Design review of a minibinder against a MobA-like NTP transferase

The binder covered a surface of strands, loops and adjoining helices, where hydrophobic side chains lay among positive charges and exposed backbone. This surface belonged to the MobA-like NTP transferase domain-containing protein from Candidatus Thermoplasmatota.

Target sequence: MTVLVLVGGRGSRLGGPKHSAPLCGKPLLRWVLDSVPSDLGEVIVVSPVRPGGLDDADWIWDPGKGPAVALRTAAEHLDGRALLVGGDMPLLEPDALRLVYKIPSEATVPLWSNGFMEPLHAAYDMGAVLRTTSNSLHGLVWELNPALVSAEYMVWRFGSHIFFNVNTEEDLARATRILRSLRSRECS

Starting binder, 85 residues: DIYEDLDLDDEEFEDIMILFKAMIEIAKKFKKGFKKVLKRILKFIDFLKKKSENDEERQESLEKIKKKVKKAMKKHEEEEEKEER

Co-folded model of the target and the binder:
């Protein structure tokens, strides 16, 4: 099994590269990488520029043309099934990722009852991804006739934090409070 | 084919059963577009029934949810026919 961590964007709302923004004294990307235990397989960062300090993760270049293009670019290097997560999701839960991975389809994607998806917390068949043409991840998912899973159930089971993205200083403050509650030994 | 090596413990099985029920409820809210999703759920249910031939508790749970999915699919077909009038 492979876990793809999509790193992109320039982090303009955070005054610099988003993946290096400090969260409880540790880079945001490090929280994401540490949230994916080694038993879920190899971790590969997908980004236009290799992030610094990645001794424990491989890297695949992508052209910086959005998440659908990034996923297809990564799929050229991979076979089989992979998890895709956002590099701005520092509060992932391994069991939530395992649940998505174990429901087999060309794409297994959490869906909110209002119609929004979580395509950056999902599993994909890399061969099927290569056959897609959409420039949006949402459109790519629908080209695959996905298995859709209730995002509300996942939040109830694993916590509302599992889909949390960090984009702003306010988001960093919220993530800090959540980490202090859940993982006080790592964030005091 | 993509289901070939699936192995579920009892907790994972129960999580998937609850997810199927939740997806049926989501499908009731959408006008159209979920028929293919429900068909994939049926295919997965049939695969799990085959893998669980000697587990009567799982067989019973899977059969109950299969009936609910089929009912939801029929409801979508009936609504499509009414809207074409």

All structures and effects on binding were computed, so they are plausible estimates rather than measurements. Each variant was made from the best design so far.

1. Binder Ile2, which lay against target Pro104, was changed to Leu, and Ala22 in helix 1, which grazed target Ser150, to Leu. There was reason to expect much stronger binding, and both substitutions were kept. Leu2 made no lasting contact, whereas Leu22 packed against target Ser150 and Tyr153. The larger side chain probably filled a gap, although neither substitution was tested alone.

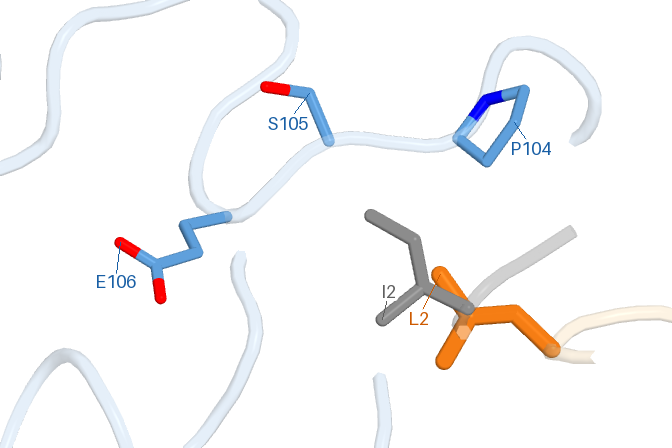
Ile2 to Leu, with the old side chain gray, the new one orange, and target Pro104, Ser105 and Glu106 blue. Here and below, any dashes link polar atoms that lie close in one sampled model; the text follows the consensus of the predictions, so the two can differ.

2. Binder Met17 to Ile and Lys39 to Glu altered a residue in each helix, neither in steady contact with the target. With these introduced, binding was predicted to weaken greatly, and they were dropped. The new residues also stayed clear of the target, and the small packing shifts elsewhere offered no clear explanation.

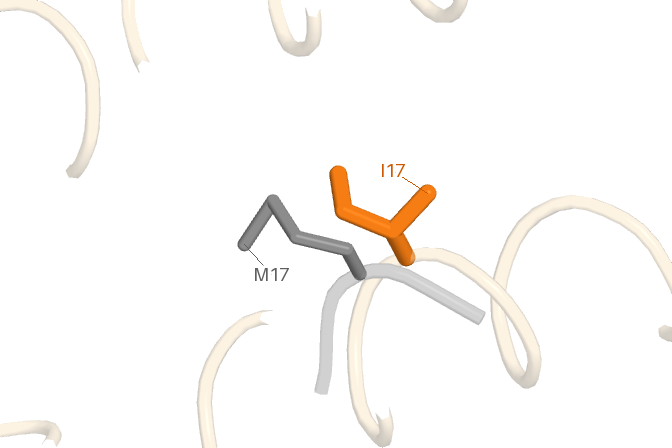
Met17 to Ile, with no target residue near enough to draw.

3. Binder Glu12 to Val replaced a helix 1 residue that lay against target Lys102 and formed a salt bridge with it. The variant was expected to fall far short of the best design so far and was discarded. It could not be placed reliably on the target, probably because valine cannot supply the charge pairing that anchored this end of the helix.

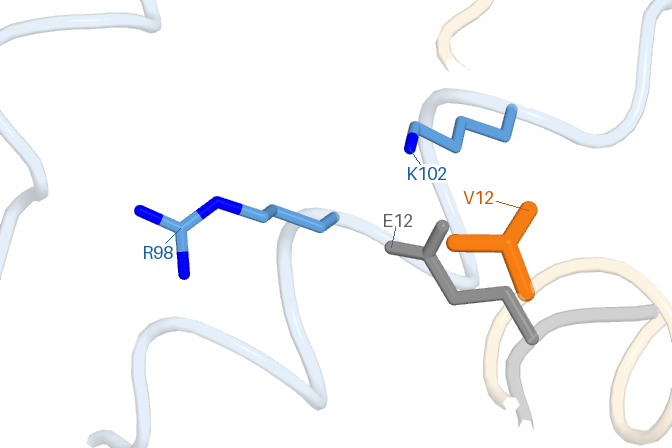
Glu12 to Val, laid onto the earlier design's pose, with target Arg98 and Lys102.

4. Binder Leu2 to Ile came with Arg40 to Lys and Phe44 to Met in helix 2. Leu2 had no steady partner, Arg40 hydrogen-bonded to target Ser105 and the Asn145 backbone, and Phe44 rested on target Pro104. The set was expected to lower affinity and was not kept. Ile2 reached target Gly80, Arg81 and Asp125, Lys40 added a salt bridge to target Glu106, and Met44 added target Ala147. Helix 1, however, lost hydrophobic contacts with target Leu99, Ile103 and Leu148, which may have outweighed these gains.

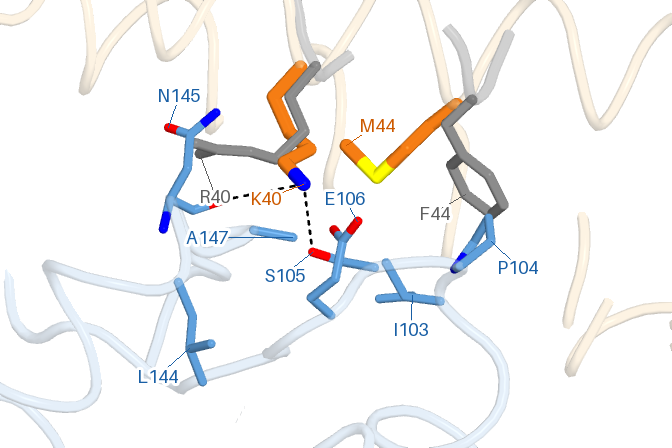
Arg40 to Lys and Phe44 to Met, with the old binder laid onto the new pose beside target Pro104, Ser105, Glu106, Asn145 and Ala147.

5. Binder Arg40, the partner of target Ser105 and Asn145, was changed to Asn. There was reason to expect stronger binding, and Asn40 was carried forward. It gave up Ser105 but hydrogen-bonded to the backbone of target Asn145 and Pro146, while binder Phe34 gained target Leu111. A short amide probably fitted this loop better than a long, charged side chain.

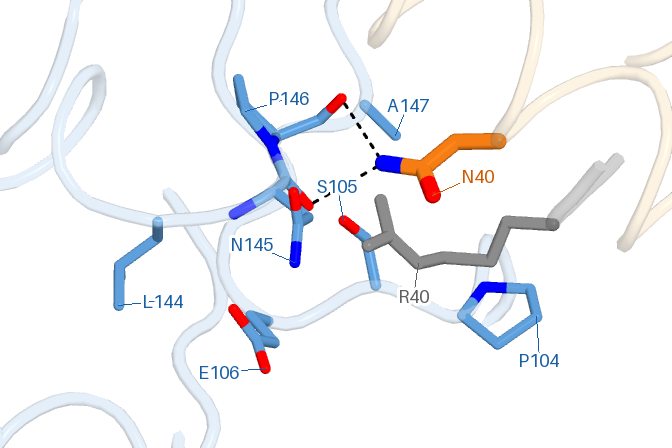
Arg40 to Asn, with target Ser105, Asn145 and Pro146.

6. Binder Phe30, in the loop between the helices, rested on target Gly115 and was changed to Lys. With lysine there, binding was predicted to weaken, so Phe30 stayed. Lys30 only brushed target Ser113, suggesting that a flexible, charged chain covered this patch less well than a flat ring.

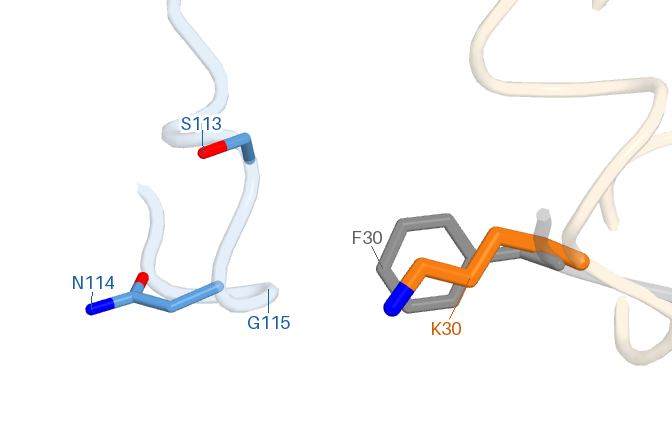
Phe30 to Lys, with target Ser113, Asn114 and Gly115.

7. Binder Phe30 to Tyr added a hydroxyl to the ring on target Gly115. The variant was expected to roughly equal the best design so far and was not adopted. Tyr30 hydrogen-bonded to the backbone of target Ser113 in place of the Gly115 contact, apparently an even trade.

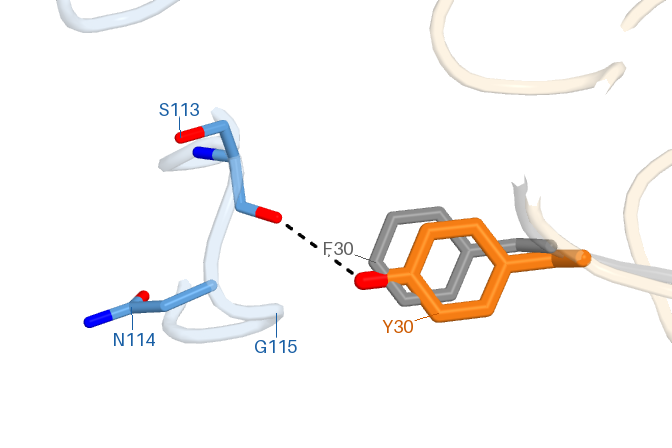
Phe30 to Tyr, with target Ser113, Asn114 and Gly115.

8. Binder Glu12 to Val and Phe30 to Gly removed the side chains that met target Lys102 and Gly115, respectively. The pair was expected to lower affinity sharply and was rejected. No dependable bound arrangement emerged. Val12 alone had done the same in variant 3, so the effect of Gly30 could not be judged.

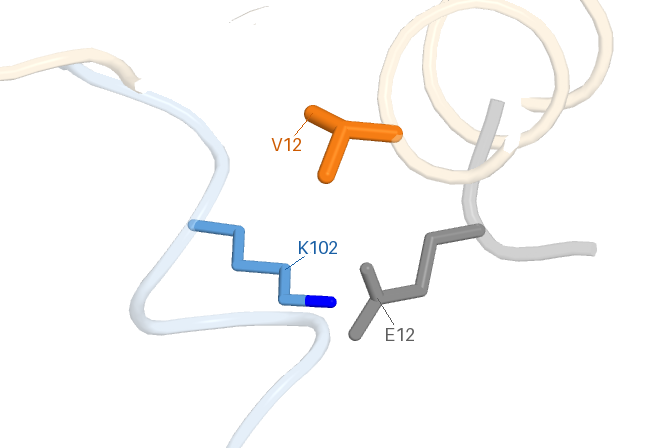
Glu12 to Val, with target Lys102.

9. Binder Glu11 to Tyr, Ile16 to Met and Ile18 to Leu all fell in helix 1. Glu11 had formed a salt bridge with target Arg157, while Ile16 touched target Ile103 and Ile18 target Tyr153. There was reason to expect much weaker binding, and none was retained. The binder's position became uncertain. Altered side-chain shapes may have disturbed the seating of the helix, but no single substitution could be blamed.

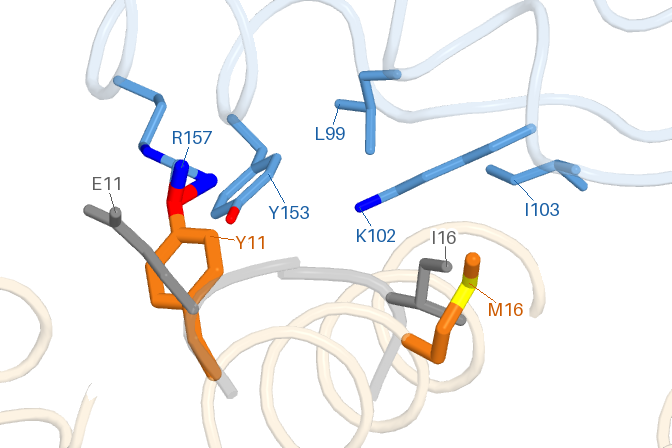
Glu11 to Tyr and Ile16 to Met, with target Leu99, Lys102, Ile103, Tyr153 and Arg157.

10. Binder Glu11 to Tyr, beside target Arg157, was combined with Leu19 to Ile and Lys36 to Glu. Leu19 had nestled among target Leu99, Val149, Ser150 and Tyr153, and Lys36 had hydrogen-bonded to the backbone of target Trp142 and Leu144. With these introduced, binding was predicted to weaken greatly, and the set was dropped. No reliable complex was obtained. Glutamate cannot donate hydrogen bonds to backbone carbonyls, and isoleucine branches differently from leucine, so either could have contributed, as could the bulky Tyr11.

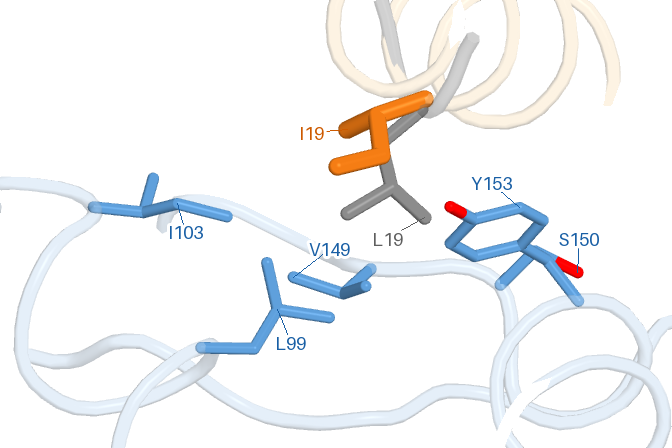
Leu19 to Ile, with target Leu99, Ile103, Val149, Ser150 and Tyr153.

11. Binder Ile26 to Met and Gly33 to Val changed residues that grazed target Leu111 and Trp142, respectively, while Phe34 to Val removed a ring lying against both and against target Leu148. The variant was expected to fall short of the best design so far and was set aside. Met26 engaged target Leu111 and Ser150, and Val33 met Trp142, but Val34 had no steady contact. Losing the ring may have cost more than its neighbours recovered.

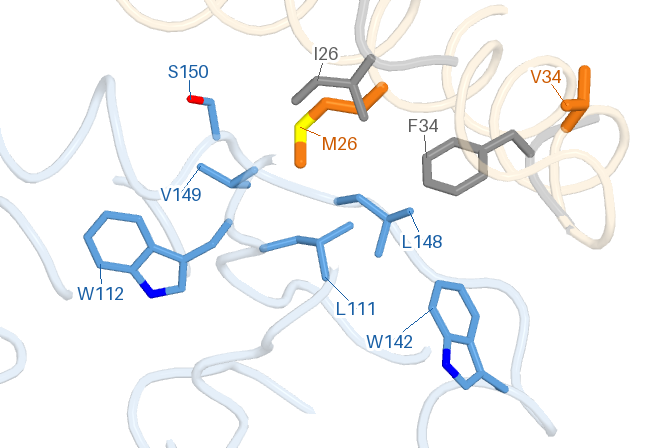
Ile26 to Met and Phe34 to Val, with target Leu111, Trp142, Leu148 and Ser150.

12. Binder Asp7, whose backbone hydrogen-bonded to target Lys102, was changed to Thr, and Ile18, against target Tyr153, to Tyr. These substitutions were expected to lower affinity and were not kept. Both contacts persisted, leaving the decline unexplained.

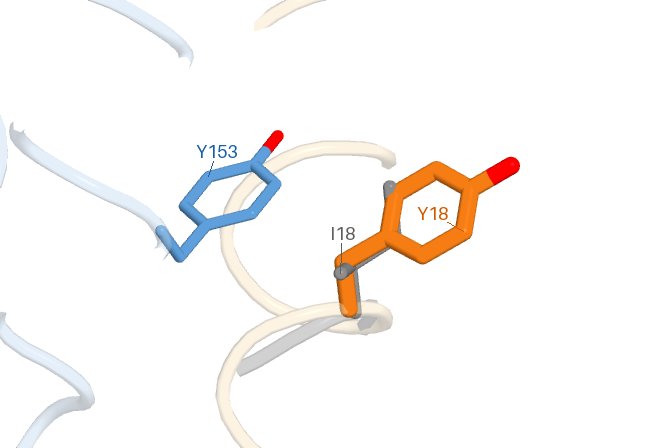
Ile18 to Tyr, with target Tyr153.

13. Binder Glu11 to Gln neutralized the salt-bridge partner of target Arg157, while Ile26 to Leu and Gly33 to His changed residues in light contact with target Leu111 and Trp142. There was reason to expect stronger binding, and all three were carried forward. Gln11 still lay against Arg157, Leu26 packed against target Leu111, Leu148 and Ser150, and His33 met Trp142. Binder Phe30 took over Leu111 and Trp142 from binder Phe34. Better coverage of this hydrophobic patch was a plausible cause, though individual contributions were not separated.

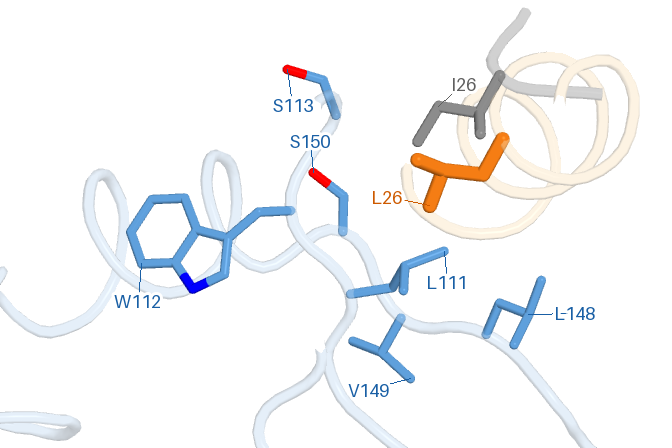
Ile26 to Leu, with target Leu111, Leu148 and Ser150.

14. Binder His33 to Gly and Asn40 to Arg restored starting residues. His33 had touched target Trp142, and Asn40 had hydrogen-bonded to target Ser105, Asn145 and Pro146. With both reversed, binding was predicted to weaken greatly, so His33 and Asn40 stayed. Gly33 lost Trp142, Arg40 lacked the bond to Pro146, and binder Leu26 and Lys36 also shed contacts. This agreed with the preference for Asn40 in variant 5, and uncovering the tryptophan may have added to the cost.

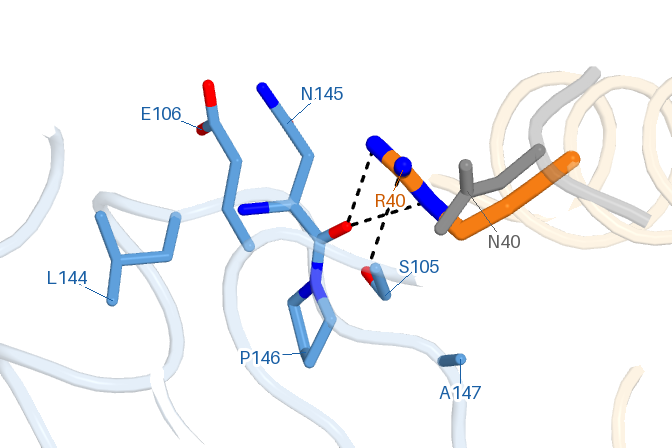
Asn40 to Arg, with target Ser105, Asn145, Pro146 and Ala147.

15. Binder Ile16 to Val, Met23 to Ser and Phe30 to Tyr came together. Ile16 had touched target Leu99 and Ile103, Met23 target Ile103 and Leu148, and Phe30 target Leu111 and Trp142. The variant was expected to surpass the best design so far and replaced it. Val16 kept Ile103, Tyr30 kept both partners, and Ser23 hydrogen-bonded to the backbone of target Leu148. A small hydroxyl side chain may have suited that exposed strand, but the gain could be assigned only to the set.

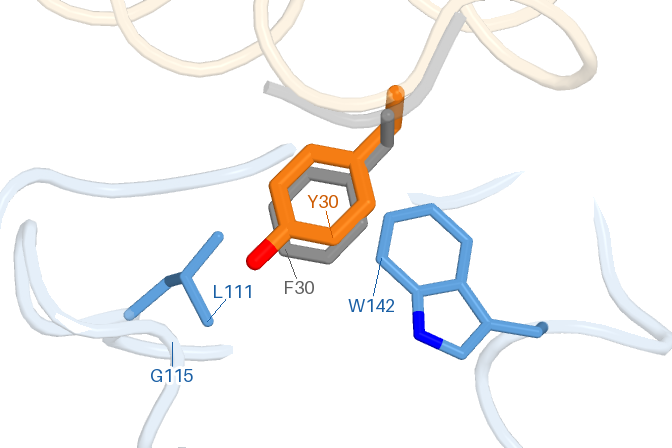
Phe30 to Tyr, with target Leu111, Gly115 and Trp142.

16. Binder Lys51 to Ala shortened a helix 2 residue with no lasting target contact. It was expected to leave affinity essentially intact and was not adopted. Ala51 made no steady contact either, as might be expected away from the interface.

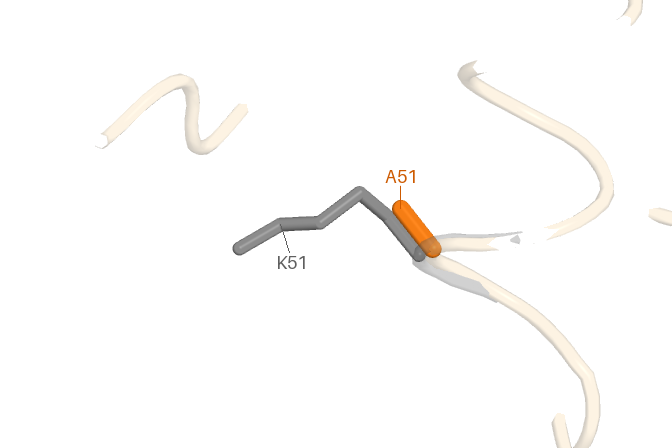
Lys51 to Ala, with no target residue near enough to draw.

Variant 15 was the best overall, with a confidently modelled interface and predicted binding far stronger than at the start.

Final sequence: DLYEDLDLDDQEFEDVMILFKLSIELAKKYKKHFKKVLKNILKFIDFLKKKSENDEERQESLEKIKKKVKKAMKKHEEEEEKEER

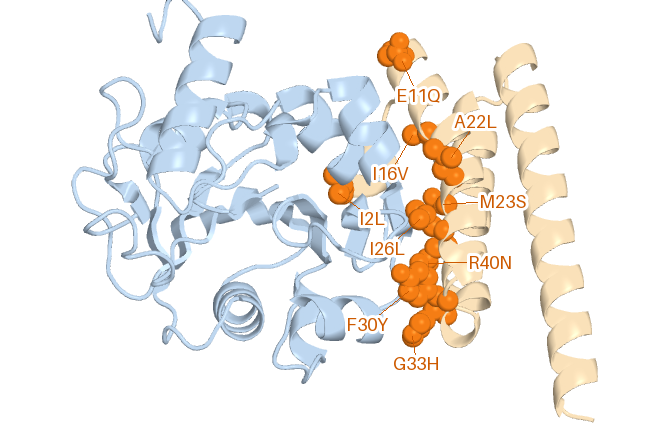
The final complex, with the target pale blue, the binder pale orange and side chains that differ from the start as orange spheres.

The predictions favored aliphatic side chains along binder helix 1, with Leu19, Leu22 and Leu26 covering the target from Leu99 and Tyr153 across to Leu111 and Leu148. They favored an acid at binder position 12 opposite target Lys102. Binder Asp15, never varied, paired with target Arg157, while position 11 tolerated neutral Gln. The best models placed rings at binder positions 30 and 33 against target Trp142, with Phe or Tyr acceptable at 30, and reached the target backbone through the hydrogen-bond donors Ser23, Lys36 and Asn40. Single substitutions argued against Val12, Lys30 and Arg40 in the binder. Combined substitutions suggested, less firmly, avoiding Tyr at 11 or 18, Ile17 together with Glu39, and the replacement of Leu19, Phe34, Lys36 or Phe44.